The binder, a nanobody, covered a patch of strands and adjoining loops on a YugN-like family protein from Bacillales, where exposed aromatic and aliphatic side chains lay among charged ones. All structures and binding outcomes were computed, not measured.

Target sequence: MKIENTGFENERVELSRLTDIMEDLGFDLAGQWDYERVTFDRKFETKEGTFYLRLQGYAVEGDIGGSHAIINLMTPLLGKHYYPHGVEYGEGETFPSNIVSTSTSLLKQAKERMDSIK

Starting nanobody: QVQLQESGGGLVQAGGSLRLSCAASGITISNRNMAWYRQTPGKQRERIAIILNDGLISYVDSVKGRFTISRDDAKNTMYLQMNSLIPEDTAVYYCNLFEITDYDMEHFWGRGTQVTVSS

Computed backbone of the complex, before any changes:
């Protein structure tokens, strides 16, 4: 599920500042498997299932392994974990309303913090 | 189907110049995200120059001021002008085009062209 109208799409932010903001909001930096992409995941464990709020970005200046990088942010995603296959972020998934509202609130807080450091 | 073909590599003496070309087919390169990468044996592939769909151009510090990325939309071709070459520039150079979707980032790669800079 895409989370649209968050103001993240195509925002550009320095990687170290982005990492600080996202980690303070309980996101984990997923393992880096290339020098050009970054992924932040926020896990929700509930009796209805396990869900992930995902924010991705790609480096437009520098690289992820260097001294600093400028990251272009992508549209945030909400996904459901399906054992044993993994997390499904695609169209057609349904989510508990409290997960959607919490995800929207976290993204709003992240966006406000990014705007305050500009 | 998208195909990228590099050319212009070869052997050059230190201080010399080369111009690499990347001809694209199966896609129009205007307003696309593209980059040049290089790889030396035993090291990971390094992105050295990028040109974005909005015209932003960026270089890594090791090539800044010596290398120039450009493209000719009429010829559907991207270029890398390499000046003041040093032995450390010896590598296989790759053309890259990448697209950003809502869900993923997709790369298209050329086969690479060897550049060898002799001392």
């Amino acid at each position: 599920m895409k989370i649209e109208n968050t103001g993240f799409e195509n925002e550009r932010v320095e990687l170290s500042r982005l990492t600080d903001i996202m980690e303070d909001l309980g996101f984990d930096l997923a393992g880096q498997w290339d020098y050009e992409r970054v992924t932040f995941d926020r896990k929700f464990e509930t009796k209805e299932g396990t869900f992930y709020l995902r924010l991705q970005g790609y480096a437009v200046e520098g690289d992820i392994g260097g001294s600093h990088a400028i990251i272009n942010l992508m549209t945030p995603l909400l996904g459901k974990h399906y054992y044993p296959h993994g997390v499904e972020y695609g169209e057609g998934e349904t989510f508990p309303s409290n997960i959607v509202s919490t995800s929207t609130s976290l993204l709003k807080q992240a966006k406000e913090r990014m705007d305050s450091i500009k | 189907q998208v195909q990228l073909q590099e050319s212009g590599g070869g052997l050059v003496q230190a201080g010399g110049s080369l111009r690499l070309s990347c001809a694209a087919s199966g896609i129009t390169i205007s307003n696309r995200n593209m980059a040049w990468y290089r790889q030396t044996p035993g090291k990971q592939r390094e992105r050295i120059a990028i040109i974005l769909n909005d015209g932003l151009i960026s270089y890594v510090d090791s090539v800044k001021g010596r290398f120039t990325i450009s493209r000719d939309d009429a010829k559907n071709t991207m270029y890398l002008q390499m000046n003041s070459l040093i032995p450390e520039d010896t590598a296989v150079y790759y053309c890259n085009l990448f697209e950003i979707t809502d869900y993923d980032m997709e790369h298209f790669w050329g086969r690479g062209t060897q550049v060898t800079v002799s001392s």

Residues are numbered sequentially along each chain, not by an antibody scheme. The binder's CDR3 loop lay across target K2, R37, Y58, M74 and L77, its CDR2 met target R12, V60 and E61, and its framework reached target Y35, E36, A59 and G62. Each variant was made from the baseline, the best design up to that point.

## Variant 1

D54->S, S58->E and F98->L replaced binder residues that, respectively, formed a salt bridge with target R12, lay against target E61 and rested on target Y58. In predicted binding, this was a large step backward from the baseline. No reliable pose emerged. Repulsion between the new glutamate and target E61 may have contributed.

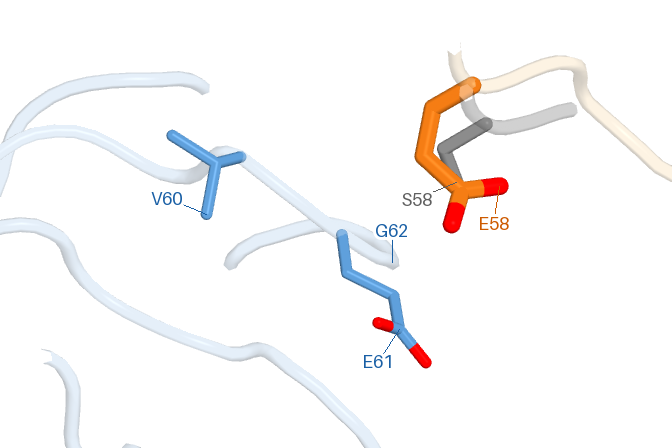
S58->E is shown near target V60, E61 and G62, with the old side chain gray, the new one orange and target residues blue. Dashes in these pictures mark polar contacts in a single prediction; the discussion ignores those that don't recur across predictions.

## Variant 2

I100->M, T101->R and D104->N altered CDR3, where I100 packed against target Y58 and M74, T101 grazed target M74, and D104 paired with target R37. One would expect this variant to bind far more weakly than the baseline. Its placement was uncertain, but neutral asparagine could not have preserved the salt bridge.

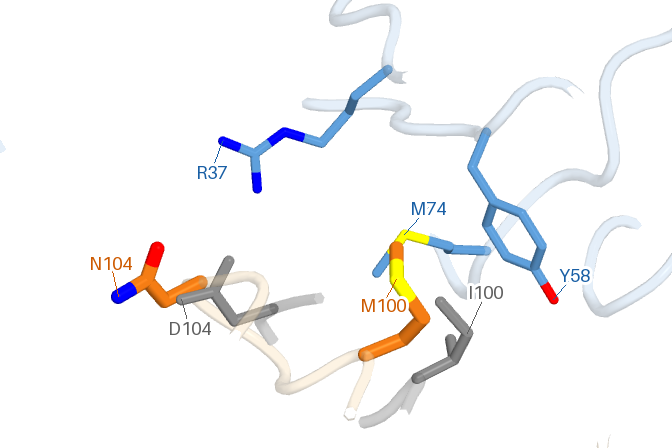
I100->M and D104->N are shown with target R37, Y58 and M74.

## Variant 3

Before L56->E, M105->I and H107->W, binder L56 touched target V60, M105 lay on target R37 and Y58, and H107 had no steady partner. The mutant looked like an improvement in the predictions and became the baseline.

Binder E56 formed a salt bridge with target R12, and I105 added target M74 to the methionine's contacts. Binder W107 hydrogen-bonded to target D34 and, with binder W109, packed against target Y35, while framework Y37 and Q44 lost their contacts. Charge pairing and fuller nonpolar packing probably outweighed that loss, though no single mutation could be credited.

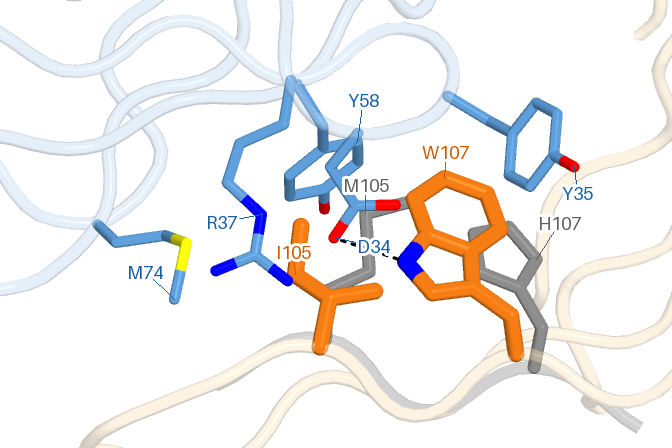
M105->I and H107->W are shown with target D34, Y35, R37, Y58 and M74.

## Variant 4

I100->L changed the contact with target Y58 and M74. Y103->R removed a tyrosine that touched target K2, L77, Y89 and G90 and hydrogen-bonded to target E91 and, through backbone, Q56. With both in the binder, predicted affinity fell sharply. No dependable pose was found, perhaps because arginine substituted poorly for a broadly packed ring.

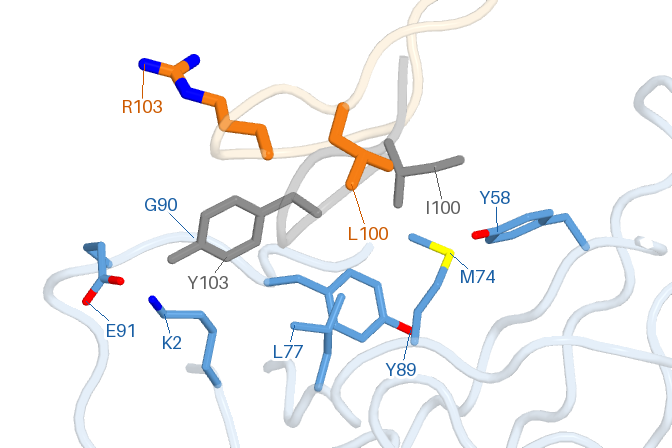
Y103->R and I100->L are overlaid on the earlier design's pose, near target Y58, M74, L77 and Y89.

## Variant 5

I50->N replaced a residue that only brushed target A59 and V60, and I105->L one seated on target R37, Y58 and M74. In the model, this variant performed far worse than the baseline. It had no trustworthy pose, so contacts could not explain the loss.

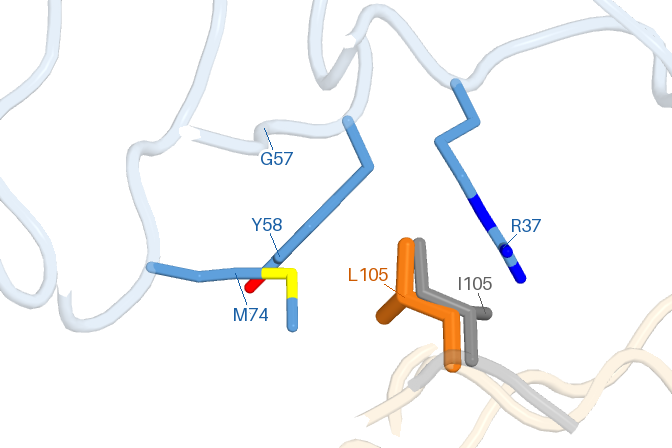
I105->L is shown with target R37, G57, Y58 and M74.

## Variant 6

F98->V, D102->Y and W107->R changed CDR3. F98 had touched target Y58, D102 had paired with target K2 despite nearby target E9, and W107 had engaged target D34 and Y35. In modelled binding, the set was a major step backward. The binder could not be placed reliably, plausibly because two aromatic contacts and a salt bridge were removed together.

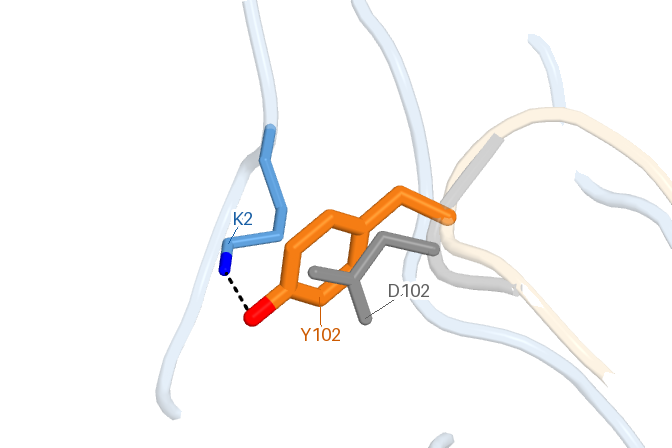
D102->Y is shown beside target K2.

## Variant 7

S58->H, Y103->H and I105->V altered a light contact with target V60 and E61, the ring against target L77 and Y89, and the packing on target R37, Y58 and M74. One would expect much weaker binding than the baseline's. The pose was unresolved, and the two smaller CDR3 side chains may have covered too little surface.

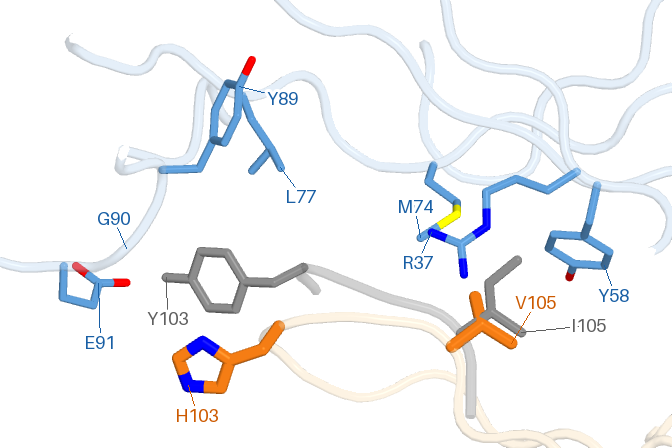
Y103->H and I105->V are overlaid on the earlier design's pose, near target R37, Y58, L77 and Y89.

## Variant 8

S58->N replaced a serine that skimmed target V60 and E61, and I100->V shortened a side chain on target Y58 and M74. Computationally, the mutant looked like an improvement, and both mutations entered the baseline. Binder N58 hydrogen-bonded to the backbone of target V60 and packed against target E61, while V100 kept both of isoleucine's partners. The longer reach of the amide was a plausible cause, although the mutations were not tested apart.

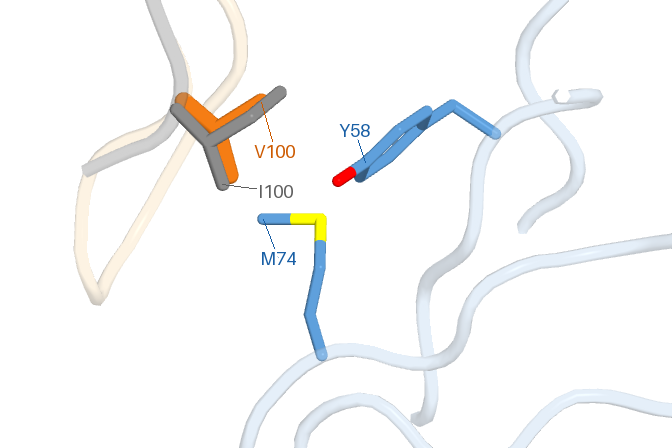
I100->V is shown with target Y58 and M74.

## Variant 9

L52->Y, E56->K and V100->G replaced the binder's partners for target V60, target R12, and target Y58 and M74, respectively. When they were introduced, predicted affinity dropped steeply. No credible pose remained. Lysine probably repelled target R12, and glycine offered no side chain for packing.

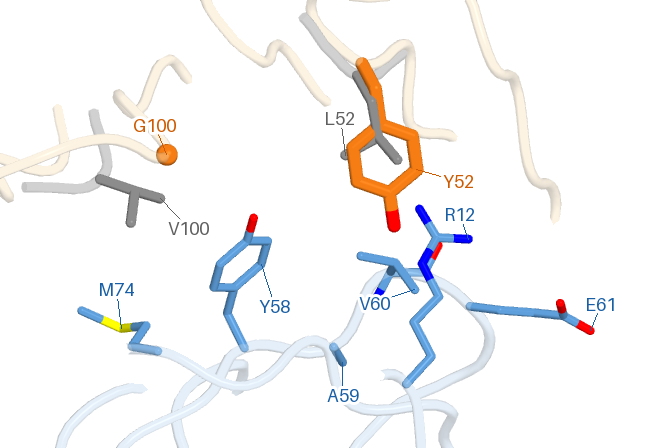
L52->Y and V100->G are overlaid on the earlier design's pose, near target R12, Y58, V60 and M74.

## Variant 10

N58->K removed the amide bonded to the backbone of target V60, and T101->Y enlarged a residue that grazed target M74. This variant was predicted to perform worse than the baseline. Binder K58 gained a salt bridge with target E61 but lacked the backbone bond, Y101 remained marginal, and Y103 lost its backbone bond to target Q56. The new charge pair apparently did not repay these losses.

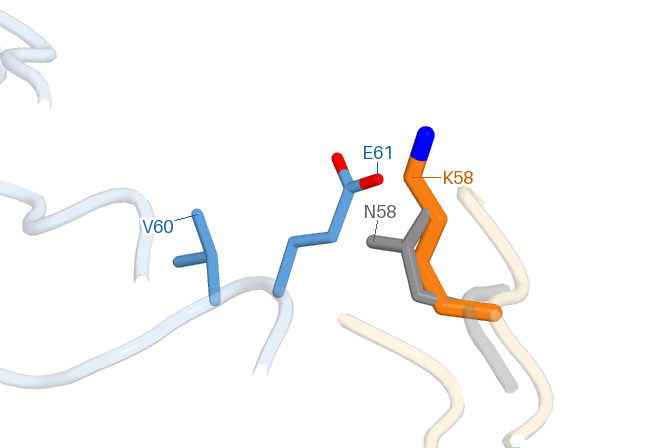
N58->K is shown with target V60 and E61.

## Variant 11

L52->Q, E56->D and N58->R altered CDR2, where L52 touched target V60, E56 paired with target R12, and N58 engaged target V60 and E61. In predicted binding, this was a large step backward. Binder Q52 hydrogen-bonded to target R12 and D56 kept the salt bridge. Binder R58 paired with target E61 but also approached target R12, and the backbone bonds to target V60 and Q56 disappeared. Repulsion and lost hydrogen bonds may have outweighed the gains.

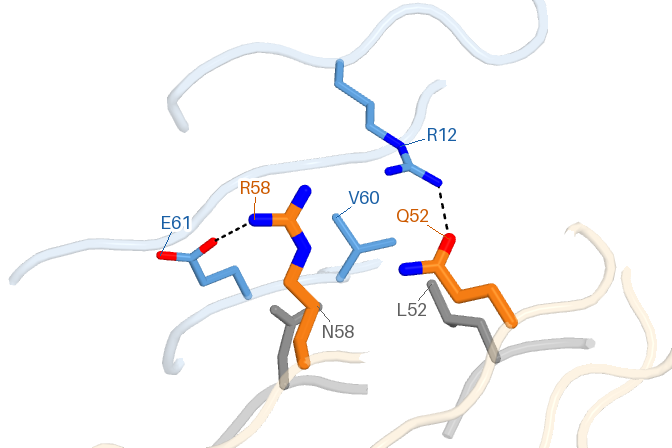
N58->R and L52->Q are shown with target R12, V60 and E61.

## Variant 12

Y103->L replaced the ring spanning target K2, L77 and Y89 to E91, and D104->S the partner of target R37. The modelled mutant looked like a step backward. Binder L103 still touched target L77, Y89 and G90 but lost target K2 and both hydrogen bonds, and binder S104 made no salt bridge. Nonpolar packing alone seemed an incomplete substitute.

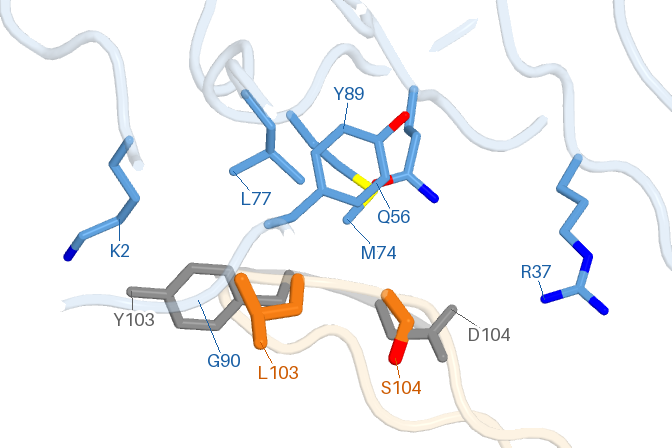
Y103->L and D104->S are shown with target K2, R37, L77 and Y89.

## Variant 13

V100->A trimmed the contact with target Y58 and M74, Y103->F removed the hydroxyl from the residue bonded to target E91, and D104->E lengthened the partner of target R37. With these in the binder, computed affinity fell. Binder A100 kept its partners and F103 kept most of its packing, but the hydrogen bonds to target E91, Q56 and R37 were lost. Binder E104 formed no salt bridge, suggesting that length mattered there as well as charge.

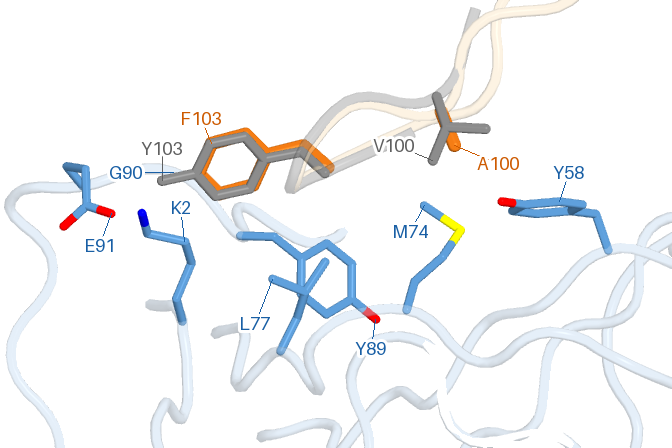
Y103->F and V100->A are shown with target Y58, M74, L77, Y89 and E91.

## Variant 14

F98->W and I105->W enlarged two residues resting on target Y58, and W107->N removed a ring that in this baseline lay against target D34 and E36. The variant performed far worse than the baseline in the predictions. Binder W98 scarcely reached target Y58, W105 lost target M74 and the backbone bond to target R37, and N107 had no stable contact. The bulky indoles probably kept CDR3 from seating closely.

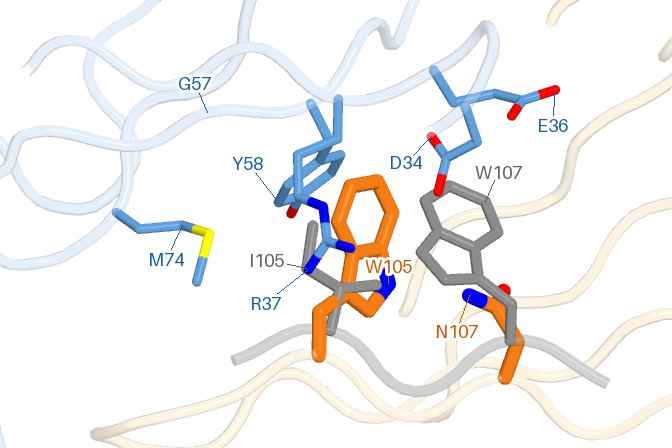
I105->W and W107->N are shown with target D34, E36, R37, Y58 and M74.

## Variant 15

E56->F and D104->Y replaced the acids paired with target R12 and R37, and T101->R changed a slight contact with target M74. In computed binding, this was a large step backward. Binder F56 packed against target R12 and V60, and binder D54 took over the salt bridge to that arginine. Binder R101 and Y104 only brushed target M74. Losing the charge pair with target R37, along with backbone bonds to target V60, Q56 and R37, was the likely cost.

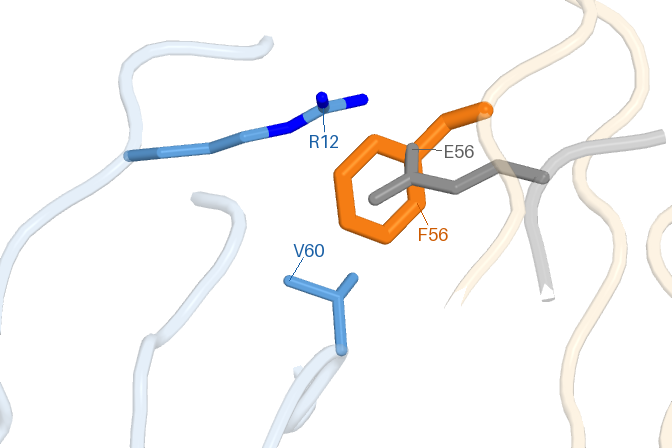
E56->F is shown with target R12 and V60.

## Variant 16

I50->H, Y103->R and I105->L changed a faint contact with target A59 and V60, the ring on target L77 and Y89, and the packing on target R37, Y58 and M74. One would expect this variant to bind far more weakly than the baseline. No reliable pose was obtained, as in the earlier variants carrying Y103->R or I105->L, though neither mutation was tested alone.

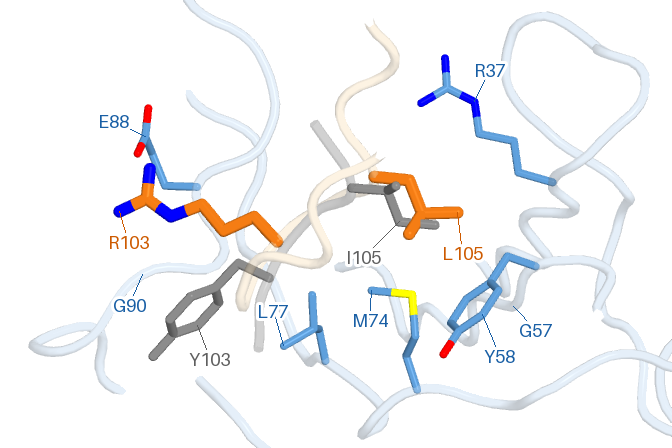
Y103->R and I105->L are shown with target R37, Y58, M74 and L77.

## Variant 17

D104->G removed the partner of target R37, and W107->Q the ring against target D34 and E36. In the model, the mutant looked like a step backward. Both new residues made only glancing contacts, and binder Y103 lost its packing on target K2 and its bond to target Q56. Glycine may have loosened the loop.

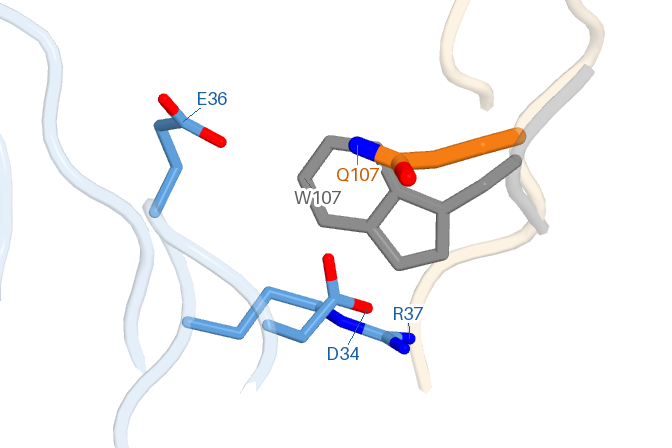
W107->Q is shown with target D34, E36 and R37.

## Variant 18

D102->R and D104->L replaced the aspartates paired with target K2 and R37. With both introduced, predicted affinity fell steeply. The pose was uncertain, and CDR3 had presumably lost its charge complementarity to these basic residues.

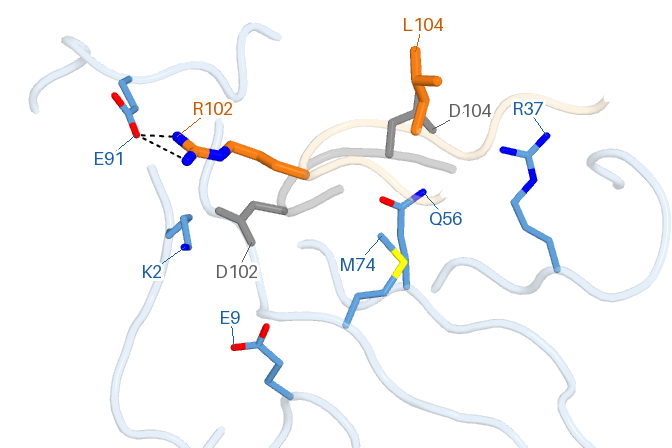
D102->R and D104->L are shown with target K2, E9, R37 and E91.

## Variant 19

Y103->H, D104->A and I105->V altered the ring on target L77 and Y89, the salt bridge to target R37, and the packing on target R37, Y58 and M74. The variant was predicted to perform far worse than the baseline. Binder H103 and A104 hardly met the target, and V105 lost target Y58. New contacts from binder Q44 and W107 apparently could not offset the smaller CDR3 side chains.

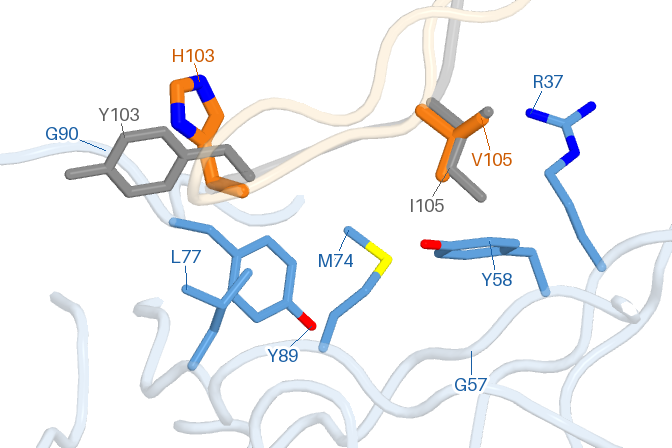
Y103->H and I105->V are shown with target R37, Y58, M74, L77 and Y89.

## Final design

Variant 8 was the best overall, with far better predicted binding than the start. It carried L56->E, S58->N, I100->V, M105->I and H107->W.

Final sequence: QVQLQESGGGLVQAGGSLRLSCAASGITISNRNMAWYRQTPGKQRERIAIILNDGEINYVDSVKGRFTISRDDAKNTMYLQMNSLIPEDTAVYYCNLFEVTDYDIEWFWGRGTQVTVSS

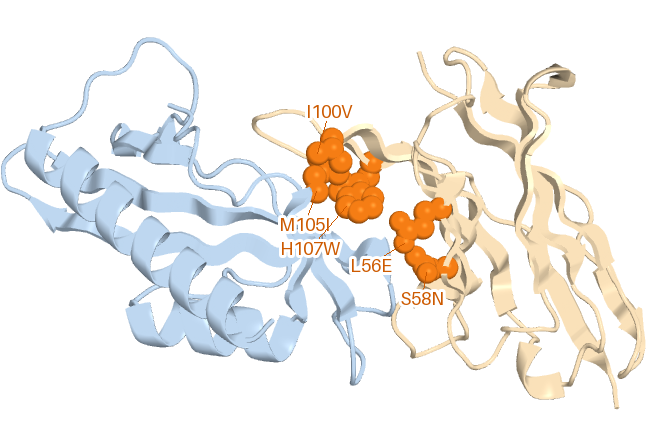
The final complex is shown with the target pale blue, the binder pale orange and side chains that differ from the start as orange spheres.

Because mutations always came in groups, the preferences at each position are inferences. The predictions favored a nonpolar center of binder F98, V100 and I105 over target Y58 and M74, with compact branched side chains at the last two positions. Around it they favored binder acids facing the target's bases: E56 for R12, D102 for K2 and the short D104 for R37. Binder Y103 supplied both broad packing and hydrogen bonds, W107 covered target D34 and E36, and L52 rested on target V60. Binder N58 and framework R47 bonded to the target backbone between A59 and G62.

The predictions disfavored variants that replaced binder Y103 or D104, removed or reversed the other paired acids, put a charge at binder position 58, cut position 100 below valine, or crowded the center with tryptophan.